Side-chain swaps in an antibody Fv against a polymerase beta nucleotidyltransferase domain

The target was a polymerase beta nucleotidyltransferase domain-containing protein from Bacillota: MIRASGDFEEIFGVHAAQMLEICRAIKALPDVEKIVLFGSFAKGNAKKQSDIDLAVFFDASDARLLRQYRQLARICVNATLDIQVQPFHTYELATPCGIIEEIEAYGLELCP

The starting Fv and first reference, numbered sequentially along each chain: VH: QVQLVQSGAEVKKPGASVKVSCKASGYNFTNSVINWVRQAPGQGLEWIGWIFIRSLSIKYNEKFKGRVTMTRDTSISTAYMELSRLRSDDTAVYYCATGDFETPEGMEYWGQGTLVTVSS VL: DIQMTQSPSSLSASVGDRVTITCKASQNVDDELAWFQQKPGKAPKALIYSADTLYSGVPSRFSGSGSGTDFTLTISSLQPEDFATYYCQQSENLPFTFGQGTKLEIK

Backbone model:
Amino acid sequence: MIRASGDFEEIFGVHAAQMLEICRAIKALPDVEKIVLFGSFAKGNAKKQSDIDLAVFFDASDARLLRQYRQLARICVNATLDIQVQPFHTYELATPCGIIEEIEAYGLELCP
Amino acid sequence: QVQLVQSGAEVKKPGASVKVSCKASGYNFTNSVINWVRQAPGQGLEWIGWIFIRSLSIKYNEKFKGRVTMTRDTSISTAYMELSRLRSDDTAVYYCATGDFETPEGMEYWGQGTLVTVSS
Amino acid sequence: DIQMTQSPSSLSASVGDRVTITCKASQNVDDELAWFQQKPGKAPKALIYSADTLYSGVPSRFSGSGSGTDFTLTISSLQPEDFATYYCQQSENLPFTFGQGTKLEIK
Repeated sequence: MIRASGDFEEIFGVHAAQMLEICRAIKALPDVEKIVLFGSFAKGNAKKQSDIDLAVFFDASDARLLRQYRQLARICVNATLDIQVQPFHTYELATPCGIIEEIEAYGLELCP
Repeated sequence: QVQLVQSGAEVKKPGASVKVSCKASGYNFTNSVINWVRQAPGQGLEWIGWIFIRSLSIKYNEKFKGRVTMTRDTSISTAYMELSRLRSDDTAVYYCATGDFETPEGMEYWGQGTLVTVSS
Repeated sequence: DIQMTQSPSSLSASVGDRVTITCKASQNVDDELAWFQQKPGKAPKALIYSADTLYSGVPSRFSGSGSGTDFTLTISSLQPEDFATYYCQQSENLPFTFGQGTKLEIK
């Protein structure tokens, strides 16, 4: 089950302030329903060079996913850590596949 | 130096299946989107669908739903499109195409095309 | 599905001419409109995205304009390498759809 995240400082350490800014910028995009952290940072086993894995769920037409991918990349491009960001439509949560299986297992919702 | 290299031409009988491969190089394949597009001889372009490589977010043109399957193997940077229950009007050149974060369309770079001929 | 209708279907022009090709969408596609060039036996080449933005490496004689339903591709001074078929494509709605093509031939 996707759970709410705890303190950003516990998850991201010295990067917490930047991740909060990025999360807020993502939430400001049209049609964002949910931001989910997965991967090593969500599992608590991130290393110094680990990527940050974000899934962003949108409630808009499916065609918008390419545009949404671009918008997310633009927000994340200058981050100190490498952010691997992926857009999804919200209904994809109902169909377990690939990243959705990881998110269901241990995903942490950011900025609910 | 983005490059997409597709598998070779195929001749199939009606009712068969074909699987076209698209091997990517020169960019981050895993963080990309592959579109599949076809072109019947002397005709225009027709979108078949897309696959977001990392997320496995897949969309098919409803015209092909039930007959098309898109997959990928990130270990060899290769995307696949399989079309089943082939008909003579599936004769076409099949293209893969991609774009990156900095170009929004997902069809900036194209493979060389794979001719699939369906004849009885 | 959104139908994309190009005009003209074909035209003949001379090197140095100004050429205009139009693309009409059956419903509003905002600025989600791309243009492609295709030569015989070759894959399409991307020219323009977001109605008016050139891809890197595309010559500046190409320009695009329009929004909503009416779009135009312009070649300001035709060169020998520009004789090809041109397609518009919308990406506002699935399925993505292409115009039927405009064949530009040497006069």

All structures and binding effects here were computed, and none was observed experimentally.

Light-chain E32Y+S91W on the binder: predicted binding fell far below the reference. E32, in CDR-L1, had formed a salt bridge with target R67, while S91, in CDR-L3, only grazed target A63. The mutant could not be placed reliably on the target. Losing the charge pair or crowding the interface with large rings could have been responsible. Neither swap was kept.

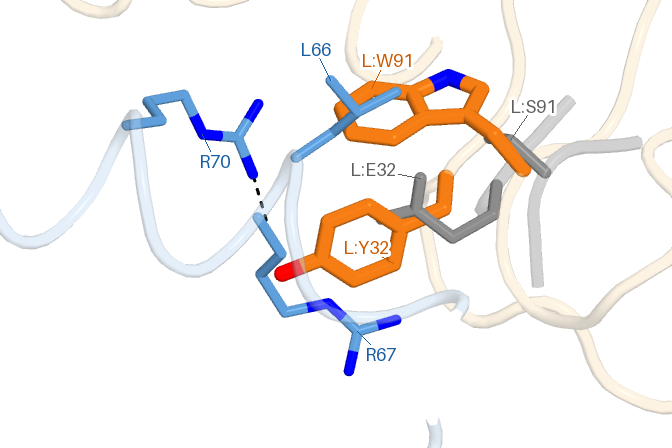
Light-chain E32Y+S91W near target L66, R67 and R70, with old side chains in gray, new ones in orange and target residues in blue. Each close-up shows one of several predicted models, with close polar atoms joined by dashes; the text follows the consensus of the predictions, so the two can differ.

Heavy-chain N31R+P104A was expected to strengthen the complex greatly. In CDR-H1, N31 had hydrogen-bonded to target Q84 and Q86. Arginine traded those bonds for a salt bridge with target D82 and kept the backbone hydrogen bond to target Y69. In CDR-H3, P104 had rested against target R70, which alanine hardly reached. The new charge pair was a plausible source of the gain, though neither swap was tried alone. This mutant became the reference.

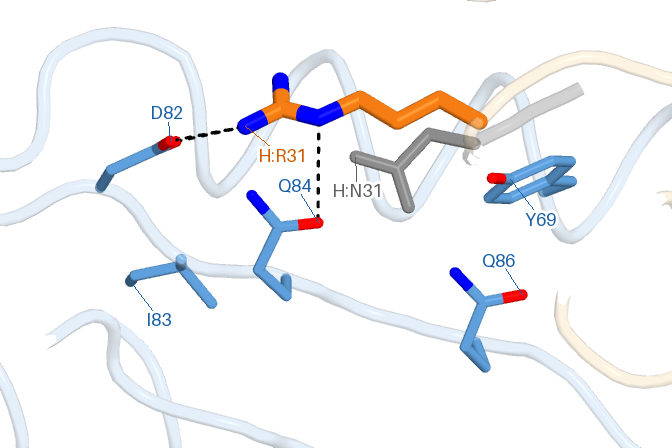
Heavy-chain N31R with target Y69, D82, I83, Q84 and Q86.

Light-chain D30S amounted to a neutral swap for predicted binding. Neither aspartate nor serine held a lasting contact with the target from this CDR-L1 position, so the charge apparently contributed little at this stage. D30 stayed.

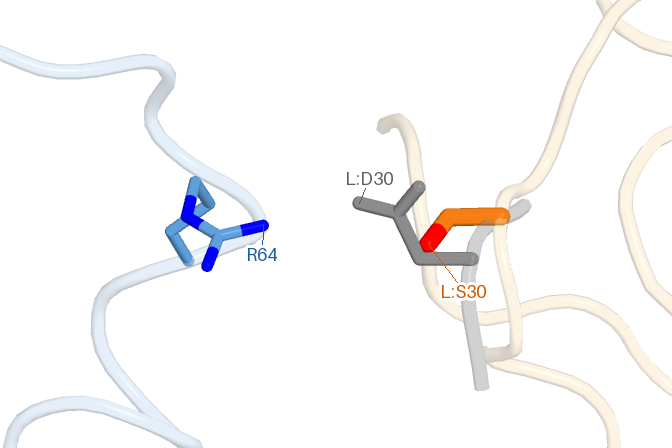
Light-chain D30S beside target R64.

The next change was heavy-chain S57H+G106E, and the modelled hold on the target was much looser. In CDR-H2, histidine kept the serine's hydrogen bond to target E92 and added packing against target L65 and F88. In CDR-H3, G106 had just brushed target L66, whereas glutamate lay against it and paired with target R70.

The binder shifted, however. Heavy-chain R31 and R54 picked up salt bridges to target D51, but R31 lost its backbone bond to target Y69, and heavy-chain V33 left target L66 and Y69. The new polar contacts seemed poor compensation for that central fit, and the pair was dropped.

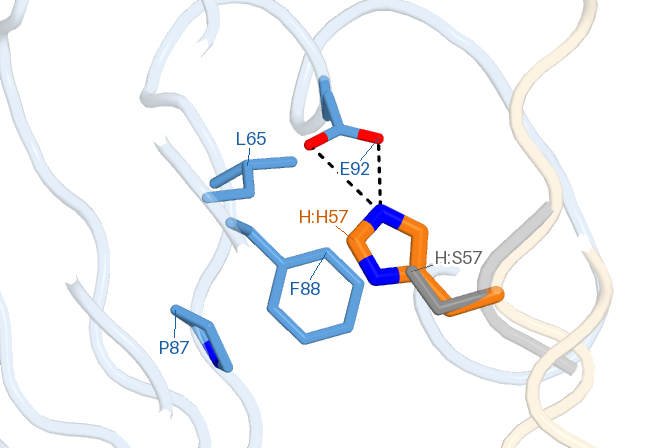
Heavy-chain S57H with target L65, P87, F88 and E92, the old binder laid onto the new pose.

With heavy-chain G106E alone, computed recognition of the target was far poorer than in the reference. No dependable binding mode emerged, so there were no new contacts to read. Glutamate was sufficient to do harm in this background, perhaps because the loop as it then sat left little room beside target L66. It was not kept.

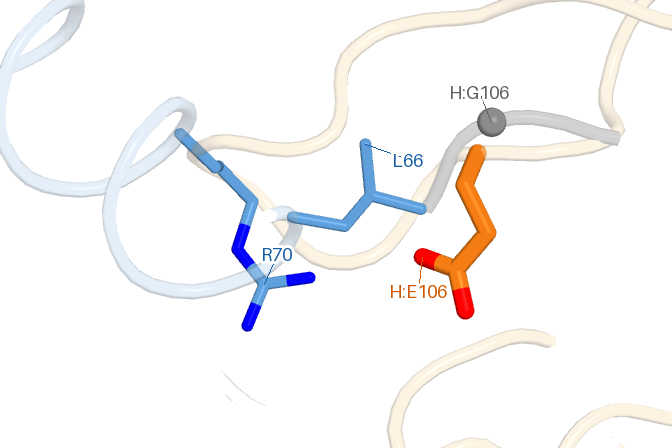
Heavy-chain G106E near target L66 and R70, the mutant laid onto the earlier design's pose.

If tested, heavy-chain R54F+S57H+G106E was predicted to come out far behind the reference. R54, in CDR-H2, had paired with target D53 and leaned on target Q86 and I99, while phenylalanine made only glancing contacts. H57 again met target L65, F88 and E92, and E106 again sat against target L66 and paired with R70. Heavy-chain F101 gained contacts, but the R31 backbone bond and the V33 packing were lost once more, suggesting the same disturbance around target L66 and Y69. The reference stood.

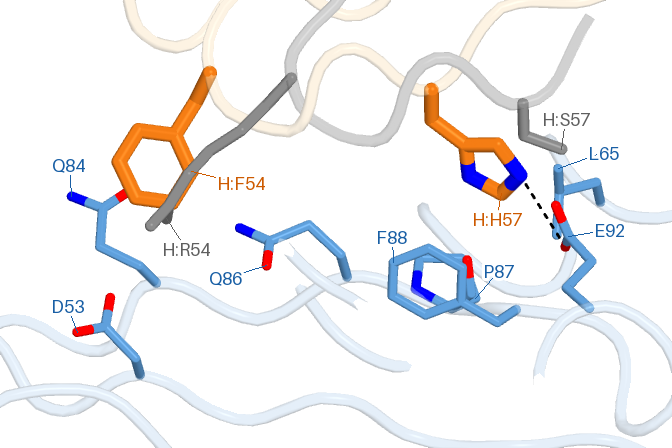
Heavy-chain S57H and R54F with target D53, L65, Q84, Q86, P87, F88 and E92.

Heavy-chain G99P on the binder: predicted binding went up against the reference. Glycine at this position near the base of CDR-H3 had no persistent target contact, and proline only skimmed target L66 and R70. Farther away, heavy-chain R54 gained packing against target F38, and light-chain D30 formed a salt bridge with target R64. Proline restricts the backbone, so it may have helped by setting the loop's shape. This mutant became the reference.

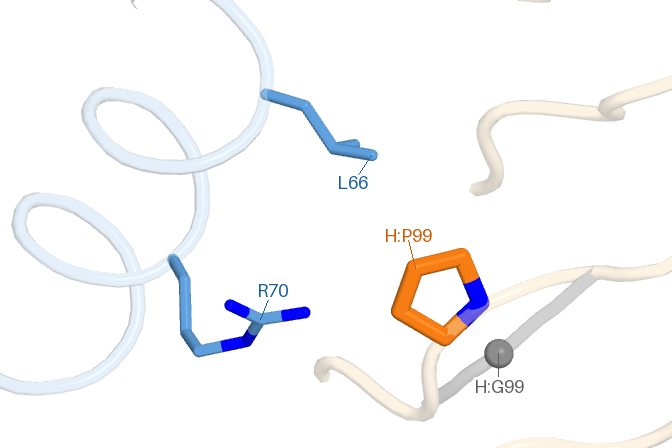
Heavy-chain G99P near target L66 and R70.

Heavy-chain F52W+P99T with light-chain S50G was expected to weaken the complex. In CDR-H2, tryptophan covered the same target residues as phenylalanine had: L65, L66, Y69 and P87. T99 lost the proline's faint contacts, and light-chain position 50, in CDR-L2, engaged the target in neither form. Heavy-chain V33, R54 and K59 lost packing against target Y69, Q86 and D62, respectively. A larger ring or a freer CDR-H3 might have unsettled the fit, but the effects could not be separated. All were discarded.

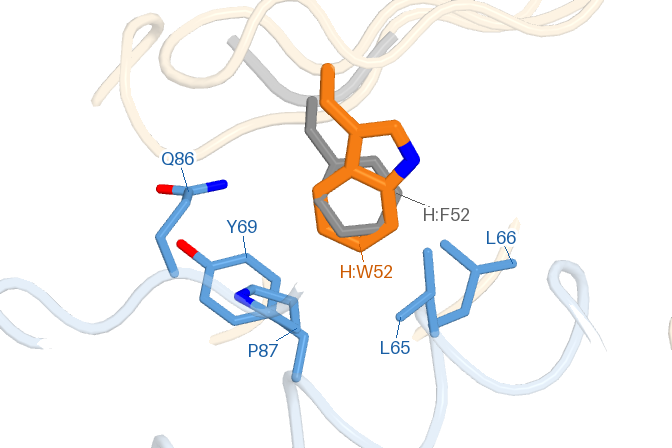
Heavy-chain F52W with target L65, L66, Y69, Q86 and P87.

Heavy-chain P99W with light-chain F96I amounted to a downgrade in predicted binding. Tryptophan pressed against target L66, Y69 and R70, well beyond the proline's light touch, while isoleucine in CDR-L3 gave up the phenylalanine's slight contact with target A63 and L66. Heavy-chain W50 came off target L65, and heavy-chain R54 came off target F38. Extra contact at position 99 may have come at the expense of CDR-H2, though F96I could also have contributed. The reference was retained.

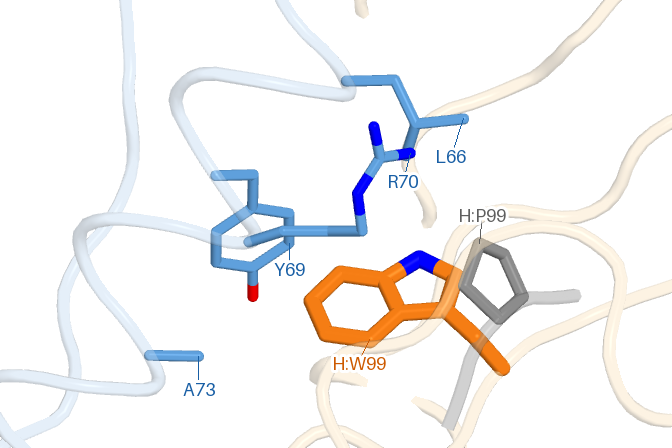
Heavy-chain P99W with target L66, Y69, R70 and A73.

The change to heavy-chain N28H+R31K gave a looser modelled hold. In CDR-H1, histidine lost the asparagine's marginal contact with target Q84. Lysine preserved both the salt bridge to target D82 and the backbone bond to target Y69. Heavy-chain R54 lost its packing against target F38 and I99, but the contacts at the swapped positions did little to explain the decline. N28 and R31 stayed.

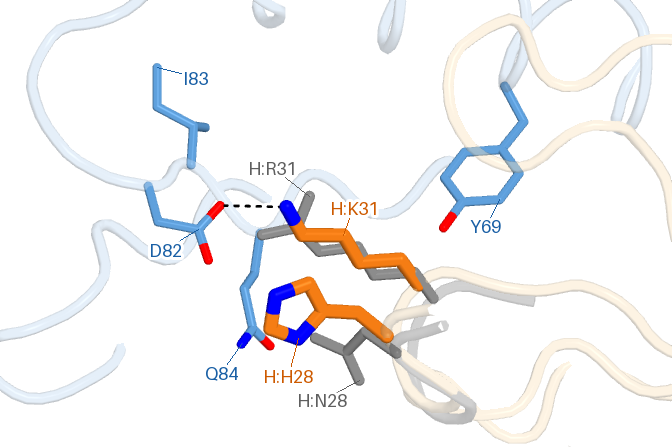
Heavy-chain R31K and N28H with target Y69, D82, I83 and Q84.

With heavy-chain P99F+F101M and light-chain D31E, computed recognition was about equal to that of the reference. F99 settled against target R70. At position 101 in CDR-H3, methionine kept the phenylalanine's packing against target Y69 and R70 but not A73. In CDR-L1, E31 lost the salt bridge that D31 had made with target R67. Gains and losses may have cancelled, and in this company a large ring at 99 was tolerated. Nothing was carried forward.

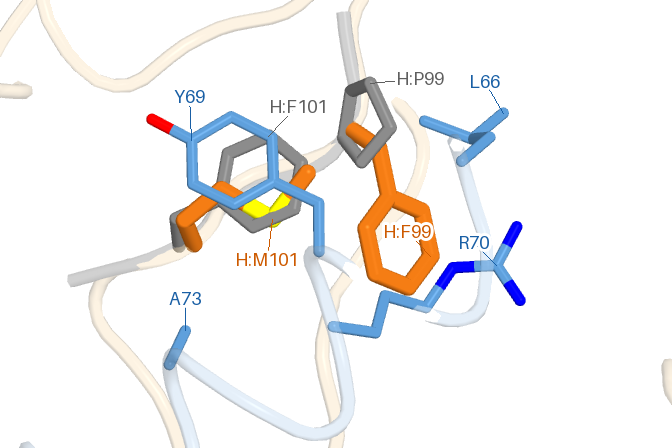
Heavy-chain F101M and P99F with target L66, Y69, R70 and A73.

Heavy-chain R54F+S57H+G106E, now on the reference containing P99, was predicted to come out ahead if tested. F54 gave up the arginine's polar links to target D53 and Q84 and its contact with I99, but kept the packing against target F38 and Q86. H57 retained the hydrogen bond to target E92 and added contact with L65 and F88. E106, where glycine had been out of contact, paired with target R74 instead of lying against L66 and R70 as in earlier mutants. Heavy-chain F101 gained target L66 and heavy-chain A104 gained target V77, while heavy-chain F52 let go of target P87 and heavy-chain K59 lost a hydrogen bond to target Y91.

This time the V33 packing and R31 backbone bond survived. Only G99P distinguished this background from the one in which the same swaps had fared badly, so proline probably positioned CDR-H3 to accommodate the glutamate. The swaps were carried forward together as the new reference.

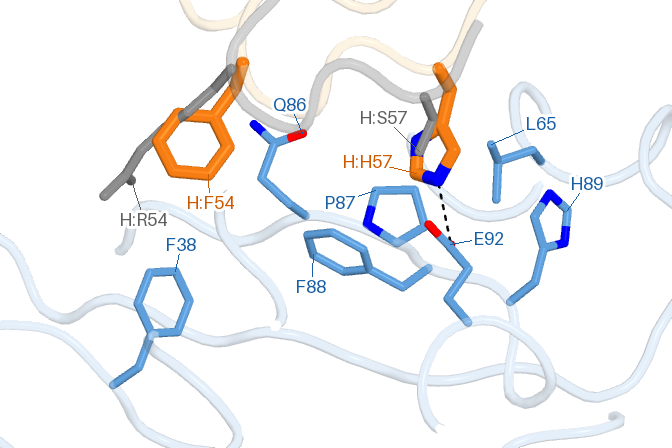
Heavy-chain R54F and S57H with target F38, L65, Q86, P87, F88, H89 and E92.

Light-chain D30E on the binder: predicted binding was essentially flat against the reference. Both acids formed a salt bridge with target R64, whose flexible side chain presumably accommodated either length. D30 was retained.

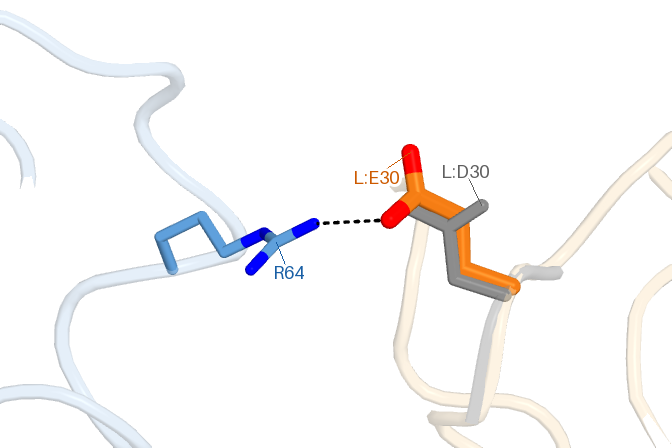
Light-chain D30E beside target R64.

Heavy-chain F101G was expected to weaken the complex severely. The ring had lain across target L66, Y69, R70 and A73, and glycine offered only a backbone hydrogen bond to Y69. Heavy-chain A104 lost target V77, and light-chain D30 and D31 lost their salt bridges to target R64 and R67. New contacts from heavy-chain R31 and light-chain E92 did not make up the difference. This single swap suggested that hydrophobic bulk at 101 anchored CDR-H3 on the target helix. F101 stayed.

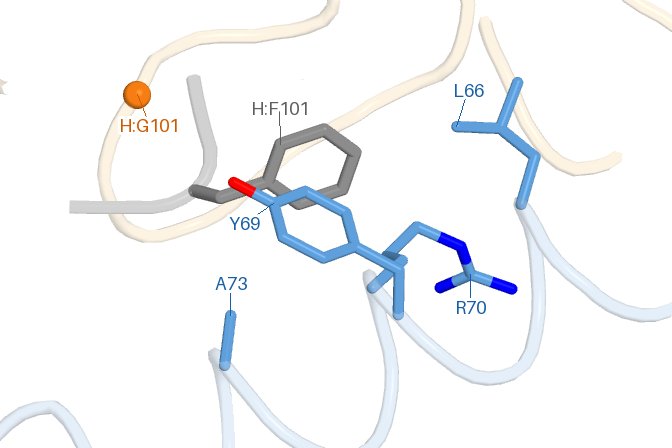
Heavy-chain F101G with target L66, Y69, R70 and A73.

Heavy-chain F101G with light-chain E92R amounted to a large downgrade in predicted binding. G101 held no stable target contact. In CDR-L3, the salt bridge from E92 to target R64 gave way to an arginine lying against that same positive residue. Heavy-chain A104 and E106 also lost target V77 and R74. Charge repulsion was a likely liability, but F101G alone had already been very costly, so the arginine's share remained unclear. Both swaps were rejected.

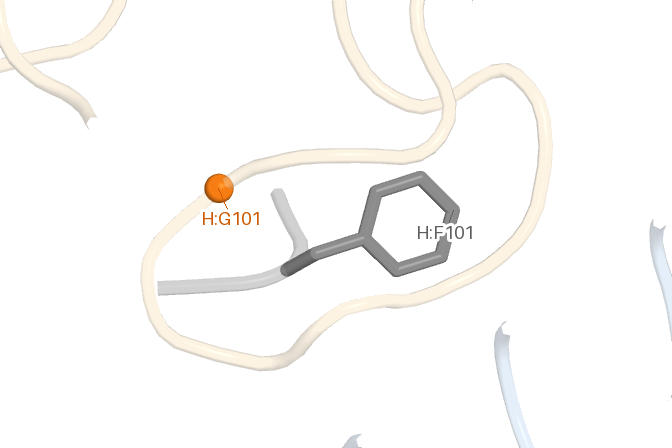
Heavy-chain F101G, the old binder laid onto the new pose, with no target residue close enough to be drawn.

The best design overall carried heavy-chain N31R+R54F+S57H+G99P+P104A+G106E and the original light chain. Its interface was modelled with confidence, and its predicted binding was far better than at the start.

The final sequence was: VH: QVQLVQSGAEVKKPGASVKVSCKASGYNFTRSVINWVRQAPGQGLEWIGWIFIFSLHIKYNEKFKGRVTMTRDTSISTAYMELSRLRSDDTAVYYCATPDFETAEEMEYWGQGTLVTVSS VL: DIQMTQSPSSLSASVGDRVTITCKASQNVDDELAWFQQKPGKAPKALIYSADTLYSGVPSRFSGSGSGTDFTLTISSLQPEDFATYYCQQSENLPFTFGQGTKLEIK

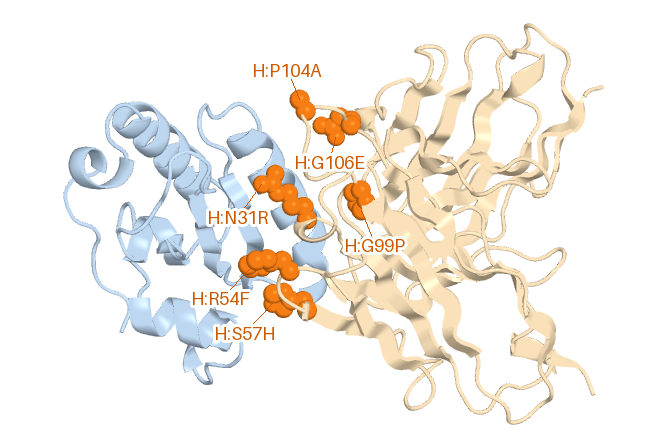
The whole final complex, with the target in pale blue, the binder in pale orange and side chains that differ from the start as orange spheres.

The predictions favored hydrophobic cover over target L65, L66 and Y69, supplied by heavy-chain V33, W50, F52 and F101. Position 101 appeared to need a sizeable nonpolar side chain, with methionine tolerated in one combination. Beside this core, the favored design placed heavy-chain F54 against target F38 and Q86, and heavy-chain H57 against target F88 with a hydrogen bond to target E92. Proline at heavy-chain 99 helped while making little contact itself.

Around the core, the predictions favored complementary charges. Heavy-chain R31 and K59 met target D82 and D62. Acids at light-chain 30 and 92 faced target R64, those at light-chain 31 and 32 faced target R67, and heavy-chain E106 reached target R74. The models argued against stripping the side chain from heavy-chain 101, introducing E106 without P99, or adding contacts at the cost of the fit on target L66 and Y69. Less certainly, since they were tried only alongside other swaps, they also disfavored replacing the acids at light-chain 32 and 92.